# An antibody Fv against a cyanobacterial tetratricopeptide repeat protein

The starting design is an antibody Fv whose loops rest on the helices of its target, a tetratricopeptide repeat protein from Cyanobacteriota.

Target: MQGDQNCYESHEWNWQLYTKTGNQRMQANLYQEAQQAYQQAVDLAKSLLSQAKHTATHPDAIHVYVVSCHNLADCFLAMGDARQAEAILQQAYTEIIDTMNQSSFSKDLRFEALKALKIASCEMHSFYQQQNQLTSANKVMQDAIASAKVFLAQFQIQQIYP

Starting design: VH: EVQLVESGGGLVQPGGSLRLSCAASGLDFDYAEMSWVRQAPGKGLEWVSVFLYRGYTDNADSVKGRFTISRDNSKNTLYLQMNSLRAEDTAVYYCARHSHTGYVDVWGQGTTVTVSS VL: DIQMTQSPSSLSASVGDRVTITCRASQSIYSYLNWYQQKPGKAPKLLIYAASKLQSGVPSRFSGSGSGTDFTLTISSLQPEDFAIYYCQEDLFFTSFVTFGPGTKVDIK

Numbering runs sequentially along each chain. All structures and changes in binding here come from computation, with nothing measured.

Heavy-chain Tyr31 lies against target Val67 and Asn71. In CDR-H2, heavy-chain Tyr53 hydrogen-bonds to target His70, heavy-chain Arg54 forms salt bridges with target Asp74 and Glu123, and heavy-chain Tyr56 covers target Cys122. Light-chain Tyr30 and Tyr32 meet target Phe111, while both chains converge on target Lys115. This is the first working design.

## Step 1: heavy-chain Tyr31Asp

Aspartate replaces a CDR-H1 tyrosine that touches target Val67 and hydrogen-bonds to target Asn23 and Asn71. The variant ranks lower and is dropped. It cannot be placed reliably on the target, so its contacts are unknown, but a charge may be unwelcome beside the nonpolar valine.

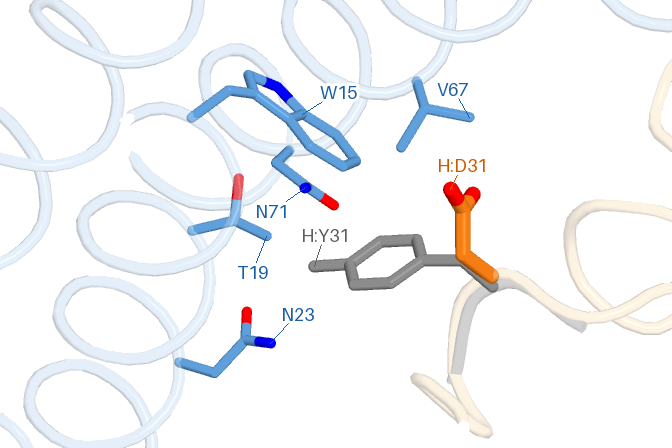
Heavy-chain Tyr31Asp is overlaid on the earlier pose near target Asn23, Val67 and Asn71, with the old side chain gray, the new one orange and target residues blue. These views use one predicted model apiece and draw its polar contacts as dashes; the discussion ignores those that don't recur across predictions.

## Step 2: light-chain Tyr32Glu

This CDR-L1 tyrosine leans on target Phe111 and Lys115. Glutamate is predicted to boost binding greatly and enters the working design. It keeps contact with target Lys115 and adds a salt bridge to it. That pairing probably outweighs two costs: the like charge of target Glu112 nearby, and a lost backbone hydrogen bond between light-chain Asp91 and the lysine.

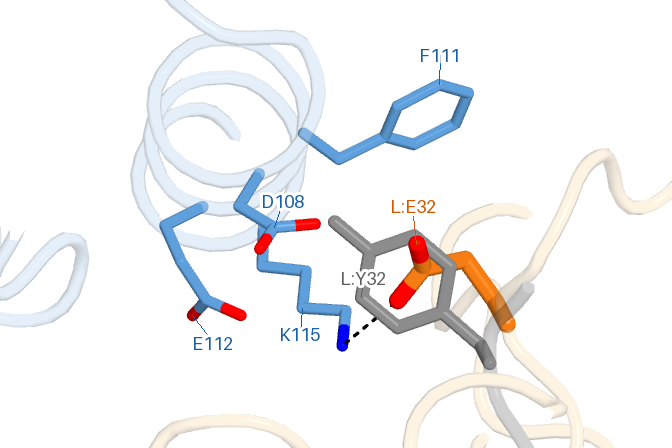
Light-chain Tyr32Glu is shown with target Phe111, Glu112 and Lys115.

## Step 3: heavy-chain His100Phe

The histidine, in CDR-H3, rests against target His63. Its replacement is predicted to be tolerated, with no clear gain, so histidine stays. Phenylalanine also reaches target Val67, but the extra contact apparently adds little.

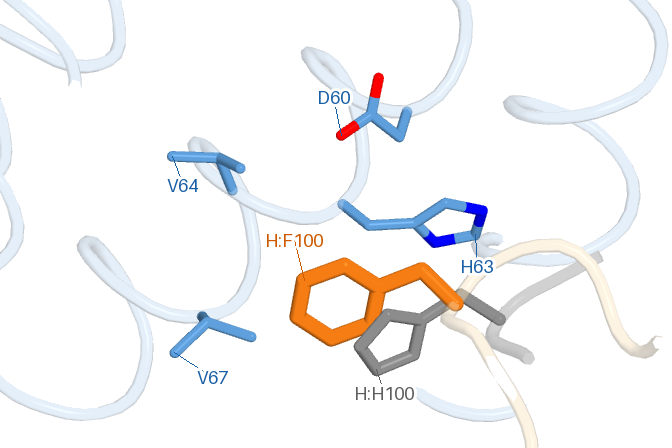
Heavy-chain His100Phe appears beside target His63 and Val67.

## Step 4: heavy-chain Tyr31Asn, light-chain Phe94Met and Ser96Phe

Heavy-chain Tyr31 now contacts target Val67 and Asn71. In CDR-L3, light-chain Phe94 touches target Ala148, and light-chain Ser96 has no stable partner. The combination is far inferior by the score and is set aside.

Neither the asparagine nor the methionine holds a contact, while the new phenylalanine meets target Lys118. Its bulk may disturb the loop, though the three effects cannot be separated.

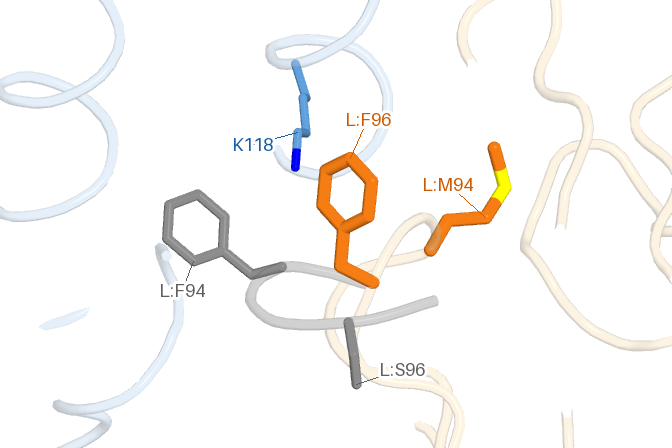
Light-chain Phe94Met and Ser96Phe are drawn with target Lys118, the old binder overlaid on the new pose.

## Step 5: heavy-chain Tyr56Ile, light-chain Glu32Tyr and Lys53Arg

Heavy-chain Tyr56 spans target Ile119, Cys122 and Glu123, hydrogen-bonding to the latter two. Light-chain Glu32 pairs with target Lys115, and light-chain Lys53, in CDR-L2, with target Asp108. Together the replacements are predicted to be severely damaging, and none is kept.

No dependable pose emerges. Undoing step 2 probably contributes, and isoleucine cannot reproduce the tyrosine's side-chain hydrogen bonds.

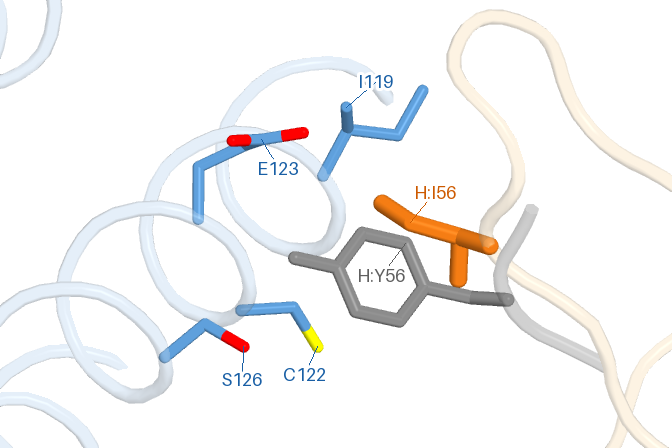
Heavy-chain Tyr56Ile is shown with target Ile119, Cys122 and Glu123.

## Step 6: heavy-chain Tyr53Phe and Tyr56His, light-chain Lys53Arg

Heavy-chain Tyr53 sits against target Val67 and Ile119 and hydrogen-bonds to target His70. Heavy-chain Tyr56 and light-chain Lys53 have the partners just described. This variant ranks much lower, leaving the working design unchanged.

Its placement is uncertain. Losing both tyrosine hydroxyls is a plausible cause, but the arginine, shared with step 5, could also be responsible.

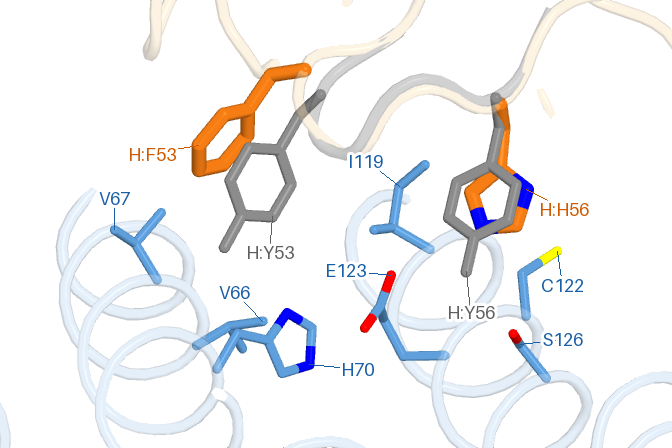
Heavy-chain Tyr53Phe and Tyr56His are overlaid on the earlier pose near target His70, Ile119 and Glu123.

## Step 7: heavy-chain Tyr31Phe, Arg54Thr and Tyr56Phe

Heavy-chain Tyr31 hydrogen-bonds to target Asn71, heavy-chain Arg54 bridges target Asp74 and Glu123, and heavy-chain Tyr56 bonds to target Cys122 and Glu123. The set is predicted to diminish binding sharply and is discarded.

The model offers no trustworthy pose. Both rings survive while the hydroxyls and positive charge disappear, suggesting that this surface needs polar partners as well as packing.

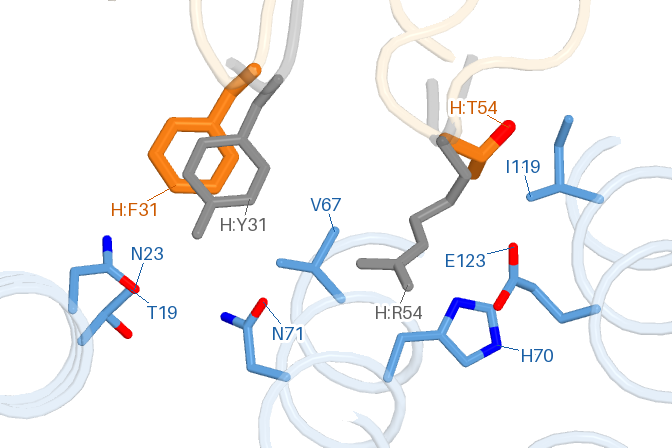
Heavy-chain Tyr31Phe and Arg54Thr are overlaid on the earlier pose near target Val67, Asn71 and Glu123.

## Step 8: heavy-chain Leu52Tyr and Thr101Ser, light-chain Phe93Ser

Heavy-chain Leu52 touches target Ile119. Heavy-chain Thr101 lies against target Glu112 and makes a backbone hydrogen bond to target Lys115, which light-chain Phe93 also contacts. The result is superior by the score, and all three replacements carry forward.

The tyrosine still meets target Ile119. Heavy-chain Ser101 retains the backbone bond and adds a hydrogen bond to target Glu112. Light-chain Ser93 only grazes target Ile160, but light-chain Ile2 and Leu92 now settle against it. These gains may outweigh the loss of heavy-chain Tyr31's bond to target Asn71 and light-chain Phe94's contact with target Ala148. No single replacement can take the credit.

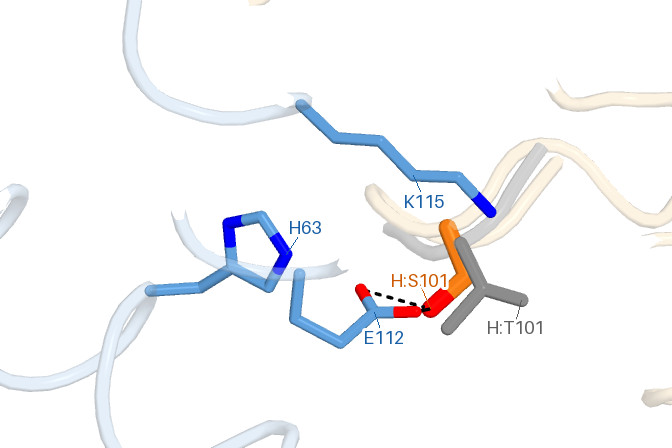
Heavy-chain Thr101Ser appears with target His63, Glu112 and Lys115.

## Step 9: light-chain Ile29Gly

This CDR-L1 isoleucine makes no lasting contact with the target. Glycine is predicted to be highly damaging, so isoleucine remains.

Glycine finds no partner either, and the pose shifts. Light-chain Phe94 gains contacts, but light-chain Ile2, Tyr30 and Glu32 lose their packing against target Ile160, Lys107 and Lys115, respectively. The isoleucine probably braces the loop from within, which flexible glycine cannot do.

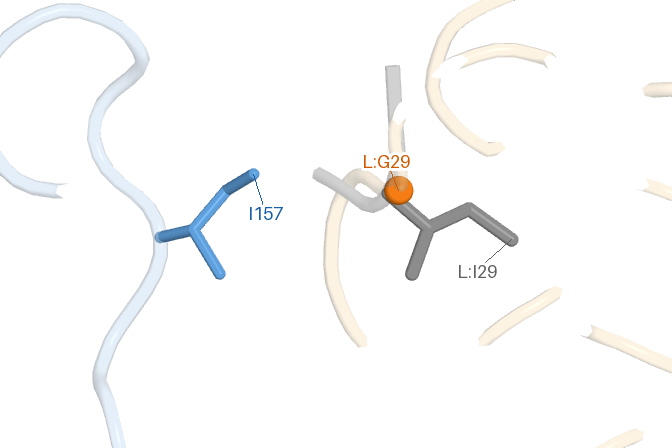
Light-chain Ile29Gly is shown with target Ile157.

## Step 10: heavy-chain Tyr31Ile and Ser101Asp, light-chain Ser28Trp

Heavy-chain Tyr31 touches target Val67, heavy-chain Ser101 bonds to target Glu112 and Lys115, and light-chain Ser28 brushes target residues 155 to 157. The variant ranks far lower and is not adopted.

Tryptophan meets target Phe111, Phe155 and Gln159, but isoleucine holds no contact, and aspartate puts a negative charge beside target Glu112. Trading a hydrogen bond for repulsion is one likely cost. Contacts with target Gln158 and Ile160 are also lost.

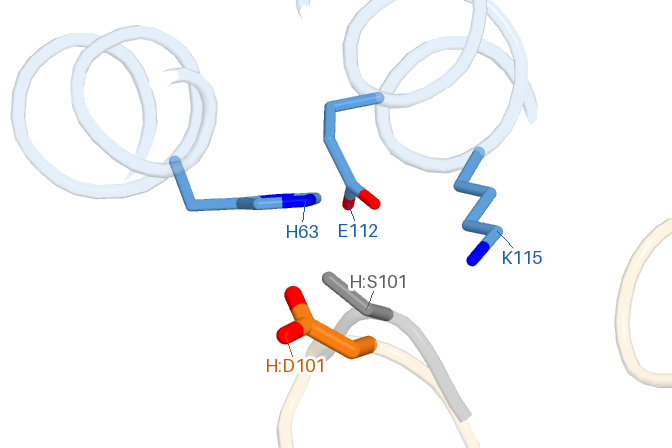
Heavy-chain Ser101Asp is drawn beside target Glu112 and Lys115.

## Step 11: heavy-chain Tyr52Ala, light-chain Ser28Gln and Thr95Met

Heavy-chain Tyr52 rests on target Ile119, light-chain Ser28 skims target residues 155 to 157, and light-chain Thr95 meets target Tyr161. By the score this set is greatly inferior, and the working design stands. Alanine may leave a gap over target Ile119, but without a reliable pose the cause stays open.

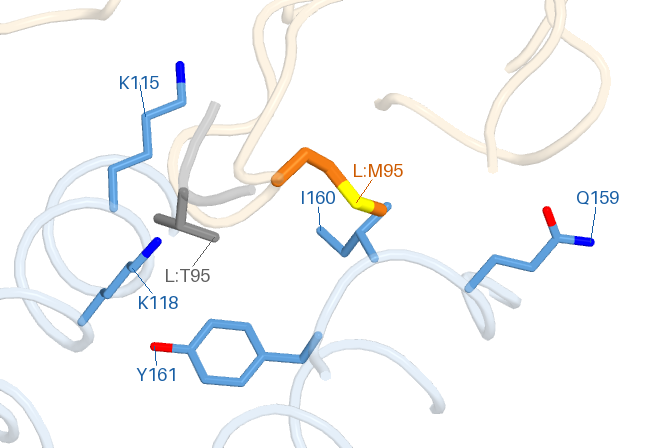
Light-chain Thr95Met is overlaid on the earlier pose near target Lys118, Ile160 and Tyr161.

## Step 12: light-chain Ser93Val

The serine makes only glancing contact with target Ile160. Valine ranks about level and is not retained. It brushes target Gln159, while light-chain Ile2 and Leu92 leave target Ile160, suggesting that those contacts from step 8 are dispensable.

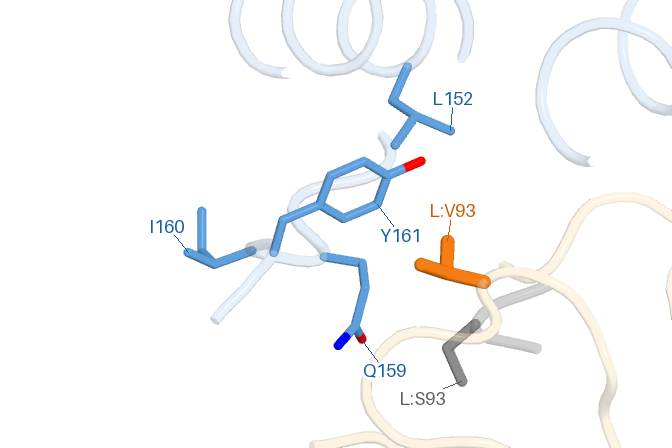
Light-chain Ser93Val appears with target Gln159 and Ile160.

## Step 13: heavy-chain Tyr31Asn and Ser99Thr, light-chain Phe94Met

Heavy-chain Tyr31 touches target Val67, while heavy-chain Ser99 and light-chain Phe94 have no consistent partners. The combination is predicted to be advantageous and becomes the working design.

Asparagine keeps the valine contact, and threonine remains unengaged. Methionine nestles among target Leu114, Lys115, Lys118 and Tyr161, with a backbone hydrogen bond to target Lys118. Its flexible, nonpolar chain plausibly suits the lysines' hydrocarbon stems, although its effect is not isolated. Two of these replacements also appear in step 4, so that result may reflect light-chain Ser96Phe or the different surrounding sequence.

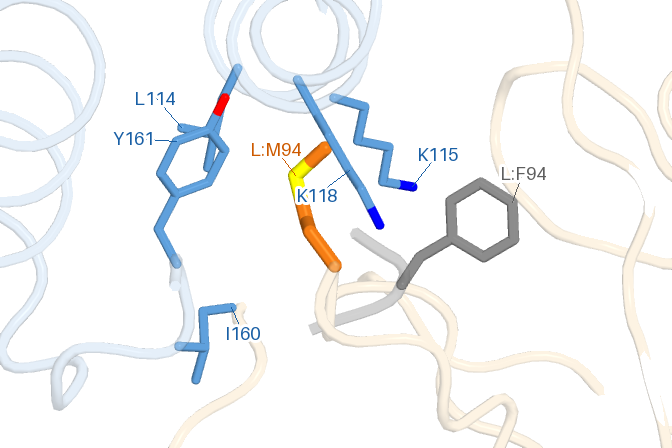
Light-chain Phe94Met is shown with target Leu114, Lys115, Lys118 and Tyr161.

## Step 14: heavy-chain Asn31Met

The asparagine lies against target Val67. Methionine is predicted to be tolerated without clear benefit, so asparagine stays. It additionally reaches target Trp15, perhaps offset by heavy-chain His100 and light-chain Gln27 losing their packing against target Val67 and Gln158, respectively.

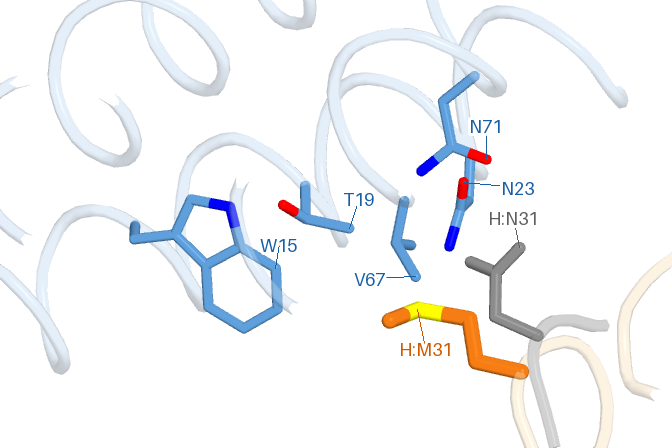
Heavy-chain Asn31Met is drawn with target Trp15 and Val67.

## What this target wants from a binder

The best design comes from step 13 and ranks far higher than the start, with a confidently predicted interface. It carries heavy-chain Tyr31Asn, Leu52Tyr, Ser99Thr and Thr101Ser, and light-chain Tyr32Glu, Phe93Ser and Phe94Met.

Final design: VH: EVQLVESGGGLVQPGGSLRLSCAASGLDFDNAEMSWVRQAPGKGLEWVSVFYYRGYTDNADSVKGRFTISRDNSKNTLYLQMNSLRAEDTAVYYCARHTHSGYVDVWGQGTTVTVSS VL: DIQMTQSPSSLSASVGDRVTITCRASQSIYSELNWYQQKPGKAPKLLIYAASKLQSGVPSRFSGSGSGTDFTLTISSLQPEDFAIYYCQEDLSMTSFVTFGPGTKVDIK

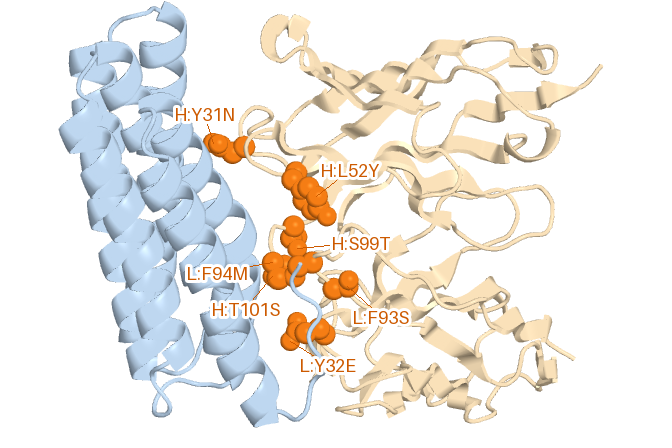
The final complex shows the target in pale blue, the binder in pale orange and side chains differing from the start as orange spheres.

The predictions most clearly favor an acidic partner for target Lys115 at light-chain position 32, alongside light-chain Asp91. They also favor keeping light-chain Ile29, probably as loop support.

On the less direct evidence of grouped replacements, they favor hydroxyl-bearing rings at heavy-chain positions 53 and 56, and a positive heavy-chain Arg54 facing target Asp74 and Glu123. A small, neutral hydrogen-bond donor appears to suit heavy-chain position 101, and a flexible nonpolar side chain suits light-chain position 94.

The predictions argue against aspartate at heavy-chain position 31 and probably 101, glycine at light-chain position 29, stripping polar groups from CDR-H2, and possibly bulk at light-chain position 96.